# Fitting a nanobody to a DUF4286 family protein

A glutamine juts from a helix of the target, a DUF4286 family protein from Alphaproteobacteria, and the loops of a nanobody gather around it.

Target sequence: MKYARVINIELKSSQDLEIFYKKWEKWLPENMPKAVSRTLVRTSPNSTLMMAVYESEEIAESAREVVQKFFDLASEHMHDVVELHGEVMLD

Starting nanobody: QLQLVESGGGLVQAGGSLRLSCTASGSTYSMGWFRQGPGKEREFVASIFVRSGSTYYVDSVKGRFTISRDNAKNTLYLQMNSLKSEDTAVYYCAARRGPYDWLYDHWGKGTRVTVSS

Structure prediction before any mutation:
């Protein structure tokens, strides 16, 4: 069963969001495990929604630590994080 | 309540070495070092995940700093070699208590490192 993780990220400012995006763009190809799909959405001047679909819950769980490493790197730009996850029911 | 206590800061000449310690009062999922230089925002330095042993470093310290942990003592270390003046900062220990904590919410009071030329 495919599995999704959705992370709402509040940045400290719109400038922090731009820096966050540049760091993520460099991080992603070398570090993140393969996803069925991966999207970063700008939902406000200083908010993003990071969405990923994985082939299984096990793969999604293996990605958790890698995302947390990225959040360590980007933490000075971040204000708050809210996460949701679950099985993909329709794609 | 998780308590984090840093020690080992001080004055050191450029090119020198220093080891920081942080003792945690309970179990942690991951721990990290952050630093705040004069007039700057706090920035990430290094992190370690307790179970996996996996580590990560900011590029500016790779090859010079080593993060490690004594699991029996709940103590985090940062070995800092080839110190530069730009390493001058207050160094903070931080922790995640569990795998679903996405940000650090437990912080020490910090230990000051001054690198003189």
């Amino acid at each position: 069963m495919k599995y999704a993780r959705v992370i709402n990220i509040e940045l400290k400012s719109s400038q922090d969001l731009e820096i966050f995006y540049k760091k993520w763009e460099k991080w992603l190809p070398e570090n993140m495990p393969k996803a069925v799909s991966r999207t970063l959405v700008r939902t406000s001047p200083n908010s993003t929604l990071m969405m990923a679909v994985y082939e299984s819950e096990e793969i999604a769980e293996s990605a958790r630590e890698v995302v947390q490493k990225f959040f360590d790197l980007a933490s000075e730009h971040m204000h708050d994080v809210v996460e949701l996850h679950g099985e993909v029911m329709l794609d | 309540q998780l308590q984090l206590v840093e020690s080992g800061g001080g004055l050191v000449q450029a090119g020198g070495s220093l080891r920081l310690s942080c003792t945690a009062s309970g179990s942690t999922y991951s721990m990290g070092w952050f630093r705040q230089g004069p007039g700057k925002e706090r920035e990430f330095v290094a992190s370690i995940f307790v179970r996996s042993g996996s580590t990560y470093y900011v590029d500016s310290v790779k090859g010079r700093f080593t993060i490690s942990r004594d699991n029996a003592k709940n103590t985090l270390y940062l070995q800092m070699n080839s110190l530069k003046s730009e390493d001058t900062a207050v160094y903070y220990c931080a922790a995640r208590r569990g795998p679903y904590d996405w940000l650090y919410d437990h912080w020490g009071k910090g230990t000051r490192v001054t690198v003189s030329s």

Every structure and verdict here comes from computation, with no affinity measured. Residues are the nanobody's unless marked as the target's, and numbering is sequential along each chain rather than by an antibody scheme. Each variant is made from, and compared with, the current lead, initially the starting nanobody.

## Y29N + L103F

Tyr29 hydrogen-bonds to target Gln68, and Leu103 rests on target Met78, Asp80 and Val81. Is Y29N + L103F predicted to undermine what the current lead does well?

Result: Yes, severely. Asn29 loses the hydrogen bond, while Phe103 keeps leucine's partners and adds target His79. Asparagine may be too short or phenylalanine too bulky; the pair cannot tell us which.

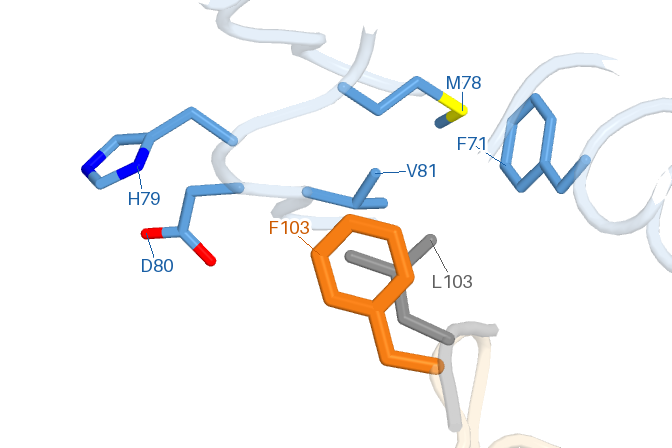
L103F beside target Phe71, Met78, His79, Asp80 and Val81, with the old side chain gray, the new one orange and target residues blue. In every panel, a dashed line is a polar contact in that particular model; the text counts only contacts that most of the models share.

## Y56W + P99L

Tyr56 lies against target Trp27, Lys69 and Leu73, and the Pro99 backbone hydrogen-bonds to target Gln68. With Y56W + P99L, is predicted binding increased, decreased or unchanged?

Result: Decreased. Trp56 keeps those neighbors and bonds to target Asp72, while Leu99 trades the backbone bond for contact with target Arg64. New contacts form elsewhere, but Tyr29 and Ser54 lose their hydrogen bonds, suggesting that the larger side chains disturb the surrounding fit.

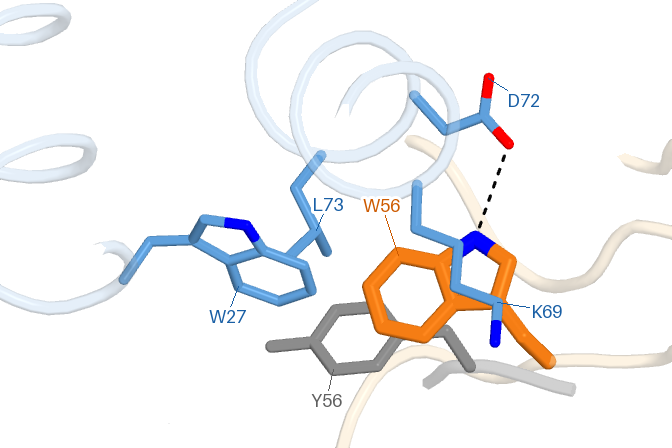
Y56W with target Trp27, Lys69, Asp72 and Leu73.

## P99D

Here Pro99, with its backbone bond to target Gln68, changes alone. Does P99D show enhanced predicted affinity over the current lead?

Result: No, diminished. The Asp99 backbone bonds to both target Arg64 and Gln68, so the contacts do not explain the loss. Proline's ring restricts the backbone and may hold this loop in a useful shape.

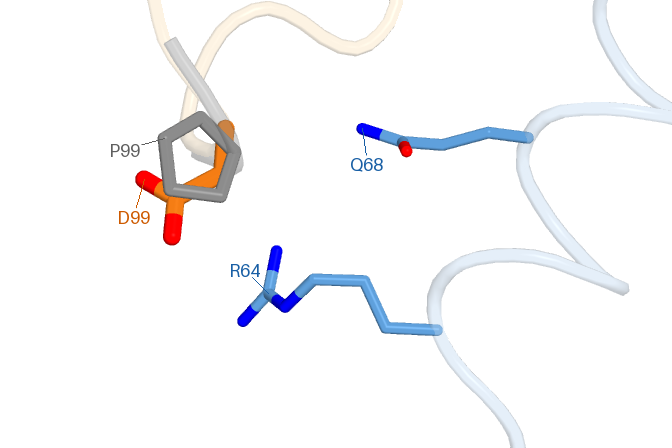
P99D with target Arg64 and Gln68.

## Y100H + L103R

Tyr100 leans on target Arg64 and His85, and Leu103 on target Met78, Asp80 and Val81. What affinity change is expected for Y100H + L103R?

Result: None to speak of, so the lead stays. His100 only grazes tyrosine's partners. Arg103 lies along target Asp80 and Val81 and hydrogen-bonds to the backbone of target His79, its long stem perhaps standing in for leucine.

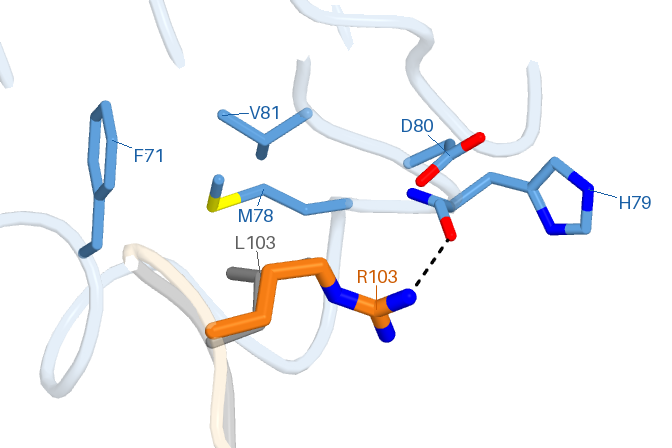
L103R with target Phe71, Met78, His79, Asp80 and Val81.

## R51D

Arg51 makes no lasting contact with the target. Is reversing its charge with R51D predicted to undermine the current lead?

Result: No, it builds on it, and R51D is carried forward. Asp51 has no regular target partner either, so the contacts leave the gain unexplained. An indirect effect on its loop is possible.

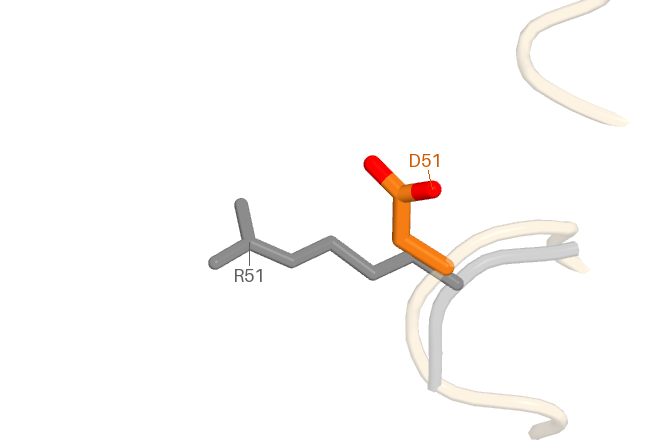
R51D, with no target residue near enough to draw.

## S47F

The small Ser47 hydrogen-bonds to target Asp72. Does S47F leave modelled binding increased, decreased or unchanged?

Result: Greatly decreased. Phe47 scarcely meets target Asp72, which Tyr56 now engages, and both Tyr29 and Phe49 lose their hold on target Gln68. The large ring probably crowds its neighbors out of position.

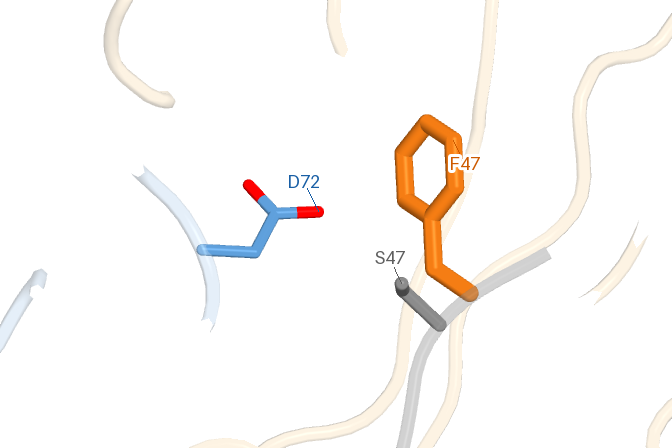
S47F with target Asp72.

## F49L

Phe49 spreads across target Glu65, Gln68 and Lys69. Is F49L expected to show enhanced affinity over the current lead?

Result: No, diminished. Leu49 just brushes target Glu65. Tyr56 gains a hydrogen bond to target Trp27, but Tyr29, Ser52 and Ser54 lose theirs. A broad aromatic face seems to seat this region against the helix better than a branched chain does.

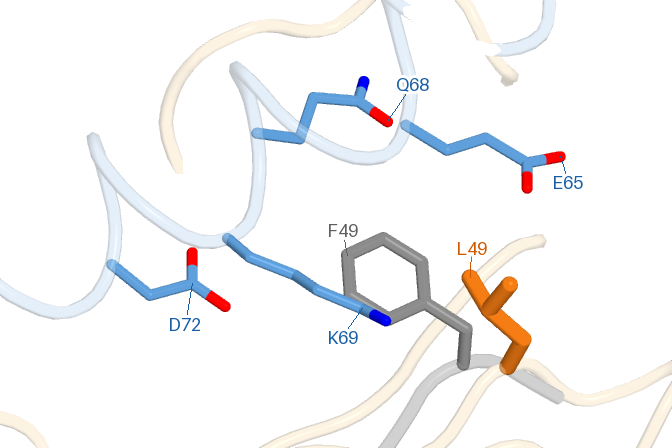
F49L with target Glu65, Gln68, Lys69 and Asp72.

## Y100G + L103G

In the current lead, Tyr100 hydrogen-bonds to target Glu61 and touches target Arg64 and His85. Leu103 covers target Met78, Asp80 and Val81. What is the expected affinity change when both become glycine?

Result: Essentially none, and the lead stands. Gly100 hardly reaches target Arg64 and Gly103 loses contact, while Tyr29 settles against target Gln68 and Pro99 against target Arg64. Neither removed side chain appears indispensable, although opposing effects could be cancelling.

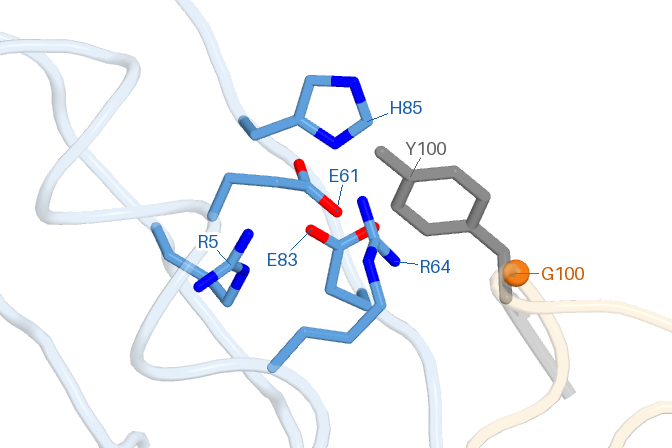
Y100G with target Arg5, Glu61, Arg64, Glu83 and His85.

## S54G

Ser54 hydrogen-bonds to target Lys69. Does S54G undermine the current lead's predicted binding?

Result: Yes, it does. Gly54 loses the bond and only skims target Glu65. The missing hydroxyl is the likely cause, and glycine's flexibility may also loosen the loop.

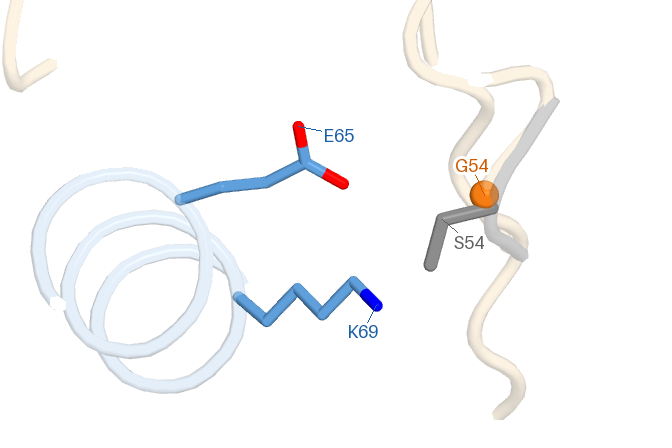
S54G with target Glu65 and Lys69.

## Y29D + W102E

Tyr29 now hydrogen-bonds to target Arg64 and Gln68. Trp102 nestles between the target's helix (Arg64, Val67, Gln68, Phe71) and strands (Arg5, Ile7, Val81, Glu83). Does computed binding rise, fall or hold with Y29D + W102E?

Result: It falls. Asp29 forms a salt bridge with target Arg64, and Glu102 with target Arg5. However, Glu102 fills less of the pocket and sits near the like-charged target Glu83. Lost nonpolar contact plausibly outweighs the bridges, though neither change is tested alone.

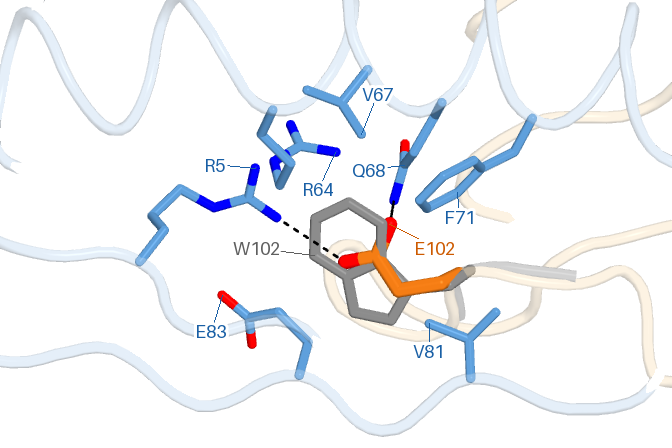
W102E with target Arg5, Arg64, Val67, Gln68, Phe71, Val81 and Glu83.

## L103K

Leu103 sits against target Met78, Asp80 and Val81. Does L103K enhance modelled affinity over the current lead?

Result: No, it diminishes it. Lys103 exchanges that packing for a salt bridge with target Asp80, which may not repay the cost of drawing charges out of water. Arginine and glycine are tolerated here, but each comes with a Tyr100 replacement that could mask a loss.

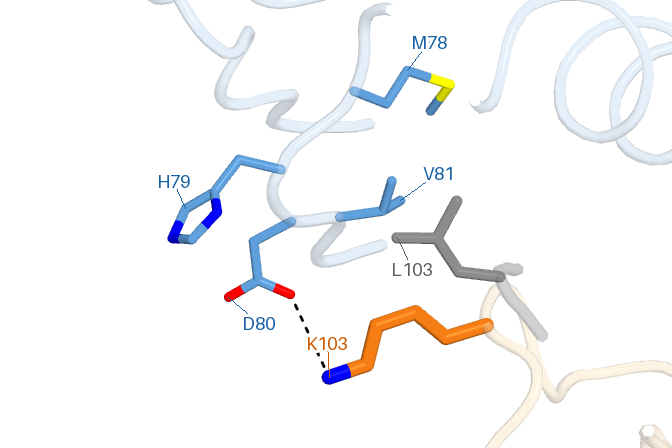
L103K with target Met78, His79, Asp80 and Val81.

## Y29W + Y100L

Tyr29 bonds to target Arg64 and Gln68, while Tyr100 meets target Glu61, Arg64 and His85. What affinity change should we expect from Y29W + Y100L?

Result: None of note, so neither change is kept. Trp29 retains the hydrogen bond to target Gln68, suggesting that another polar aromatic can serve. Leu100 makes only faint contact with target Arg64, again hinting that tyrosine's contacts there add little.

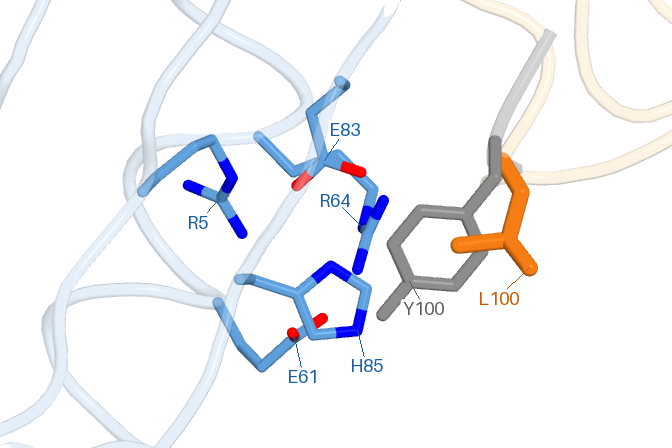
Y100L with target Arg5, Glu61, Arg64, Glu83 and His85.

## Y100D

Tyr100, bonded to target Glu61 and resting on target Arg64 and His85, now changes alone. Is Y100D predicted to undermine what the current lead does well?

Result: No, it builds on it, and Y100D joins R51D in the lead. Asp100 forms a salt bridge with target Arg64. Histidine, glycine and leucine hardly engage that arginine in their paired variants, so the complementary charge is the likely benefit.

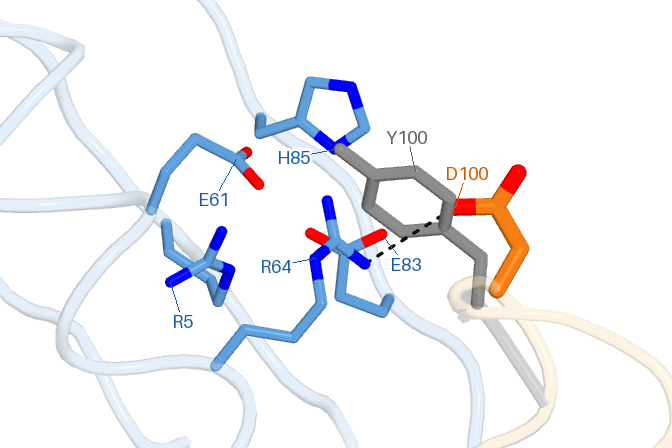
Y100D with target Arg5, Glu61, Arg64, Glu83 and His85.

## G98S + D105K

Neither Gly98 nor Asp105 consistently touches the target. Is predicted binding increased, decreased or unchanged by G98S + D105K?

Result: Unchanged, and the lead stays. Ser98 and Lys105 also find no lasting partner, which may be why even a charge reversal makes little difference.

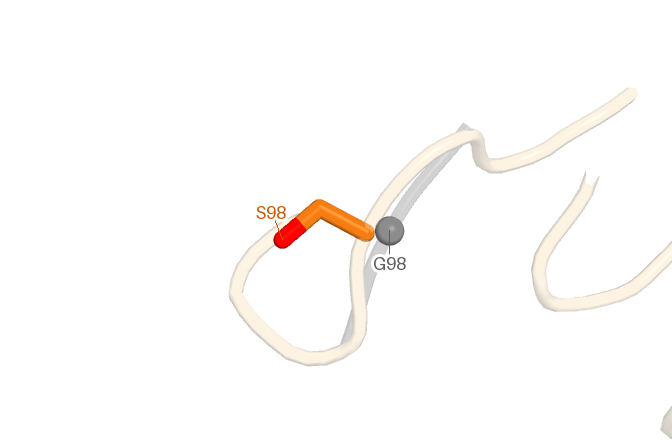
G98S, with no target residue close enough to show.

## Y104M + D105G

Tyr104 presses against target Asp72 and hydrogen-bonds to it, while Asp105 has no stable contact. Does Y104M + D105G show enhanced predicted affinity?

Result: Yes, enhanced, and both changes enter the lead. Met104 only grazes target Asp72, Gly105 stays out of contact, and Ser47 loses its hydrogen bond. Meanwhile Phe34 meets target Asp72 and Leu103 reaches target Phe71. The interface may settle more snugly, but neither change can take the credit alone.

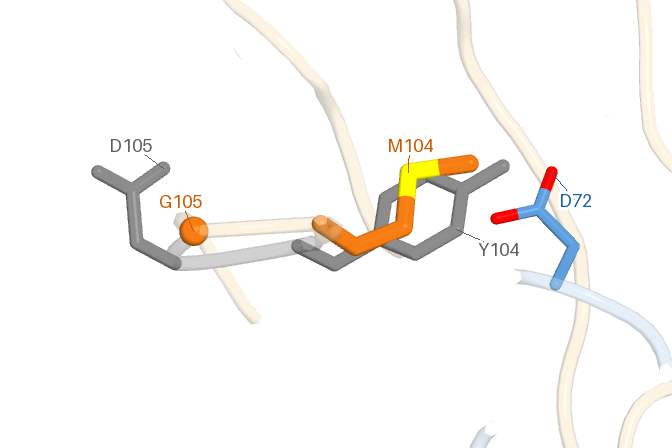
Y104M + D105G with target Asp72.

## Y56I + M104K

Tyr56 rests on target Trp27, Lys69 and Leu73, and Met104 lightly touches target Asp72. What is the expected affinity change for Y56I + M104K?

Result: Little or none, so the lead holds. Ile56 keeps tyrosine's partners, suggesting that nonpolar bulk suffices there. Lys104 forms a salt bridge with target Asp72 and Ser47 regains its bond, without a net benefit.

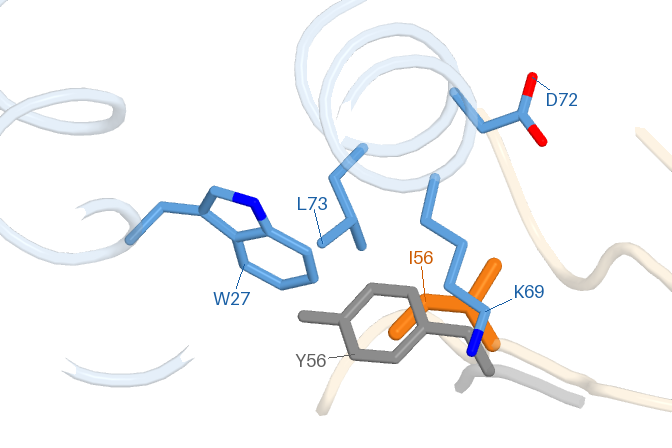
Y56I with target Trp27, Lys69, Asp72 and Leu73.

## S52R + R96S

Ser52 hydrogen-bonds to target Glu65. Arg96 lies along target Gln68, bonds to its backbone and forms a salt bridge with target Asp72. Does S52R + R96S undermine the current lead's modelled binding?

Result: Yes, drastically. The nanobody can no longer be placed reliably on the target, so its new contacts are unknown. Losing Arg96 is a plausible cause, but a bulky Arg52 could contribute.

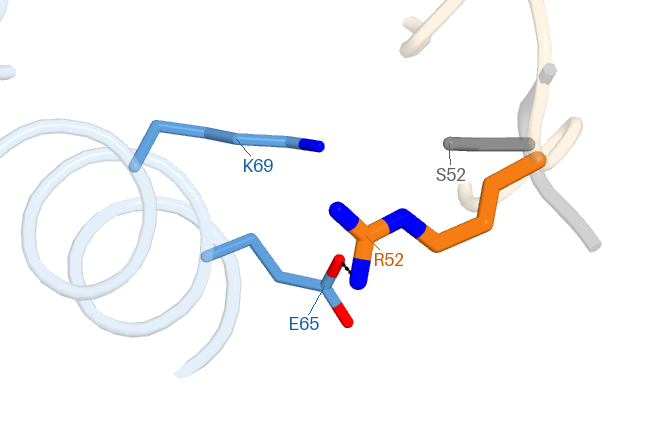
S52R with target Glu65 and Lys69.

## R96L

This variant changes only Arg96, the partner of target Gln68 and Asp72. Is computed binding increased, decreased or unchanged by R96L?

Result: Greatly decreased. Leu96 finds no lasting contact and the nanobody shifts, parting Tyr29 from target Gln68 and Phe34 from target Asp72. Arginine's reach, charge and hydrogen bonding appear to anchor the whole arrangement.

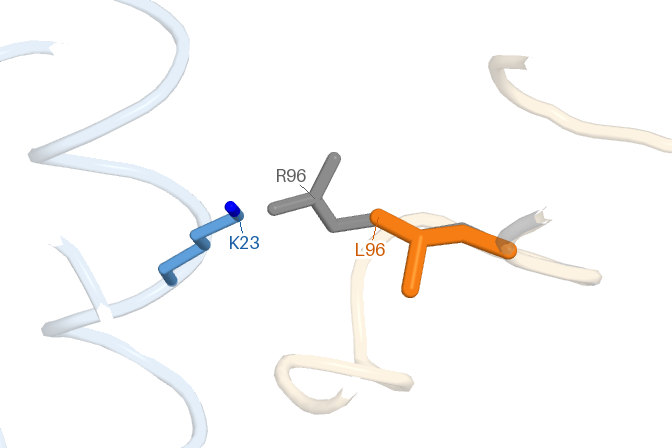
R96L with target Lys23, the old binder laid onto the new pose.

## F49W

Phe49 covers target Glu65, Gln68 and Lys69. Does F49W show enhanced predicted affinity over the current lead?

Result: No, comparable, and it is not kept. Trp49 preserves those contacts and hydrogen-bonds to target Gln68, while Ser47 bonds to target Asp72 again. Together with F49L, this suggests that the aromatic face matters more than an added bond.

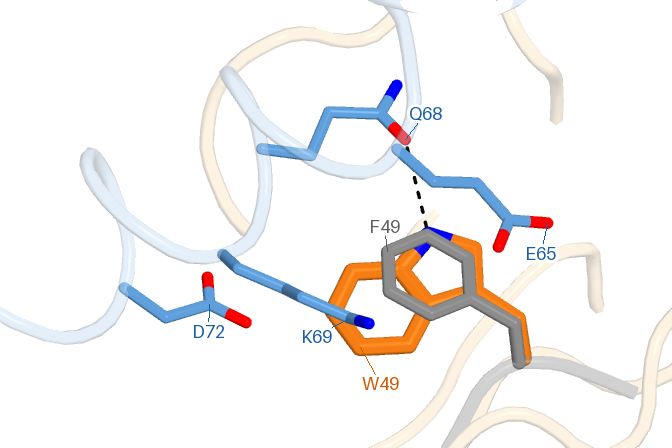
F49W with target Glu65, Gln68, Lys69 and Asp72.

## R51D + Y100D + Y104M + D105G

The best design overall carries these changes. It is predicted to bind far better than the starting nanobody, and its interface is modelled with confidence.

Final sequence: QLQLVESGGGLVQAGGSLRLSCTASGSTYSMGWFRQGPGKEREFVASIFVDSGSTYYVDSVKGRFTISRDNAKNTLYLQMNSLKSEDTAVYYCAARRGPDDWLMGHWGKGTRVTVSS

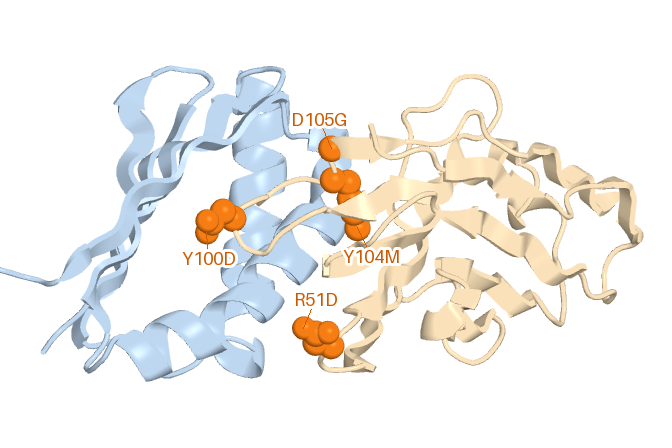
The whole final complex, target pale blue and binder pale orange, with side chains that differ from the start as orange spheres.

## What this target wants from a binder

The predictions favor a firm hold on the target helix around Gln68 and Asp72. The clearest requirements on the nanobody are arginine at 96, an aromatic ring at 49, serine at 54 to meet target Lys69, and proline at 99. Aspartate is favored at 100, opposite target Arg64.

Trp102 fills the pocket between helix and strands and looks worth keeping, though that evidence comes from a paired change. Paired variants likewise suggest a hydrogen-bonding aromatic at 29 and tyrosine or isoleucine at 56. The predictions also favor Asp51, and Met104 together with Gly105, although these residues touch the target little or not at all.

They argue against a bulky ring at 47, lysine in place of Leu103, and stripping away the groups that hold the helix. An added salt bridge is no guarantee: the one at 100 accompanies a predicted gain, while variants that add them at 29 and 102, at 103 or at 104 do not improve. Weigh each new charge against the packing it replaces.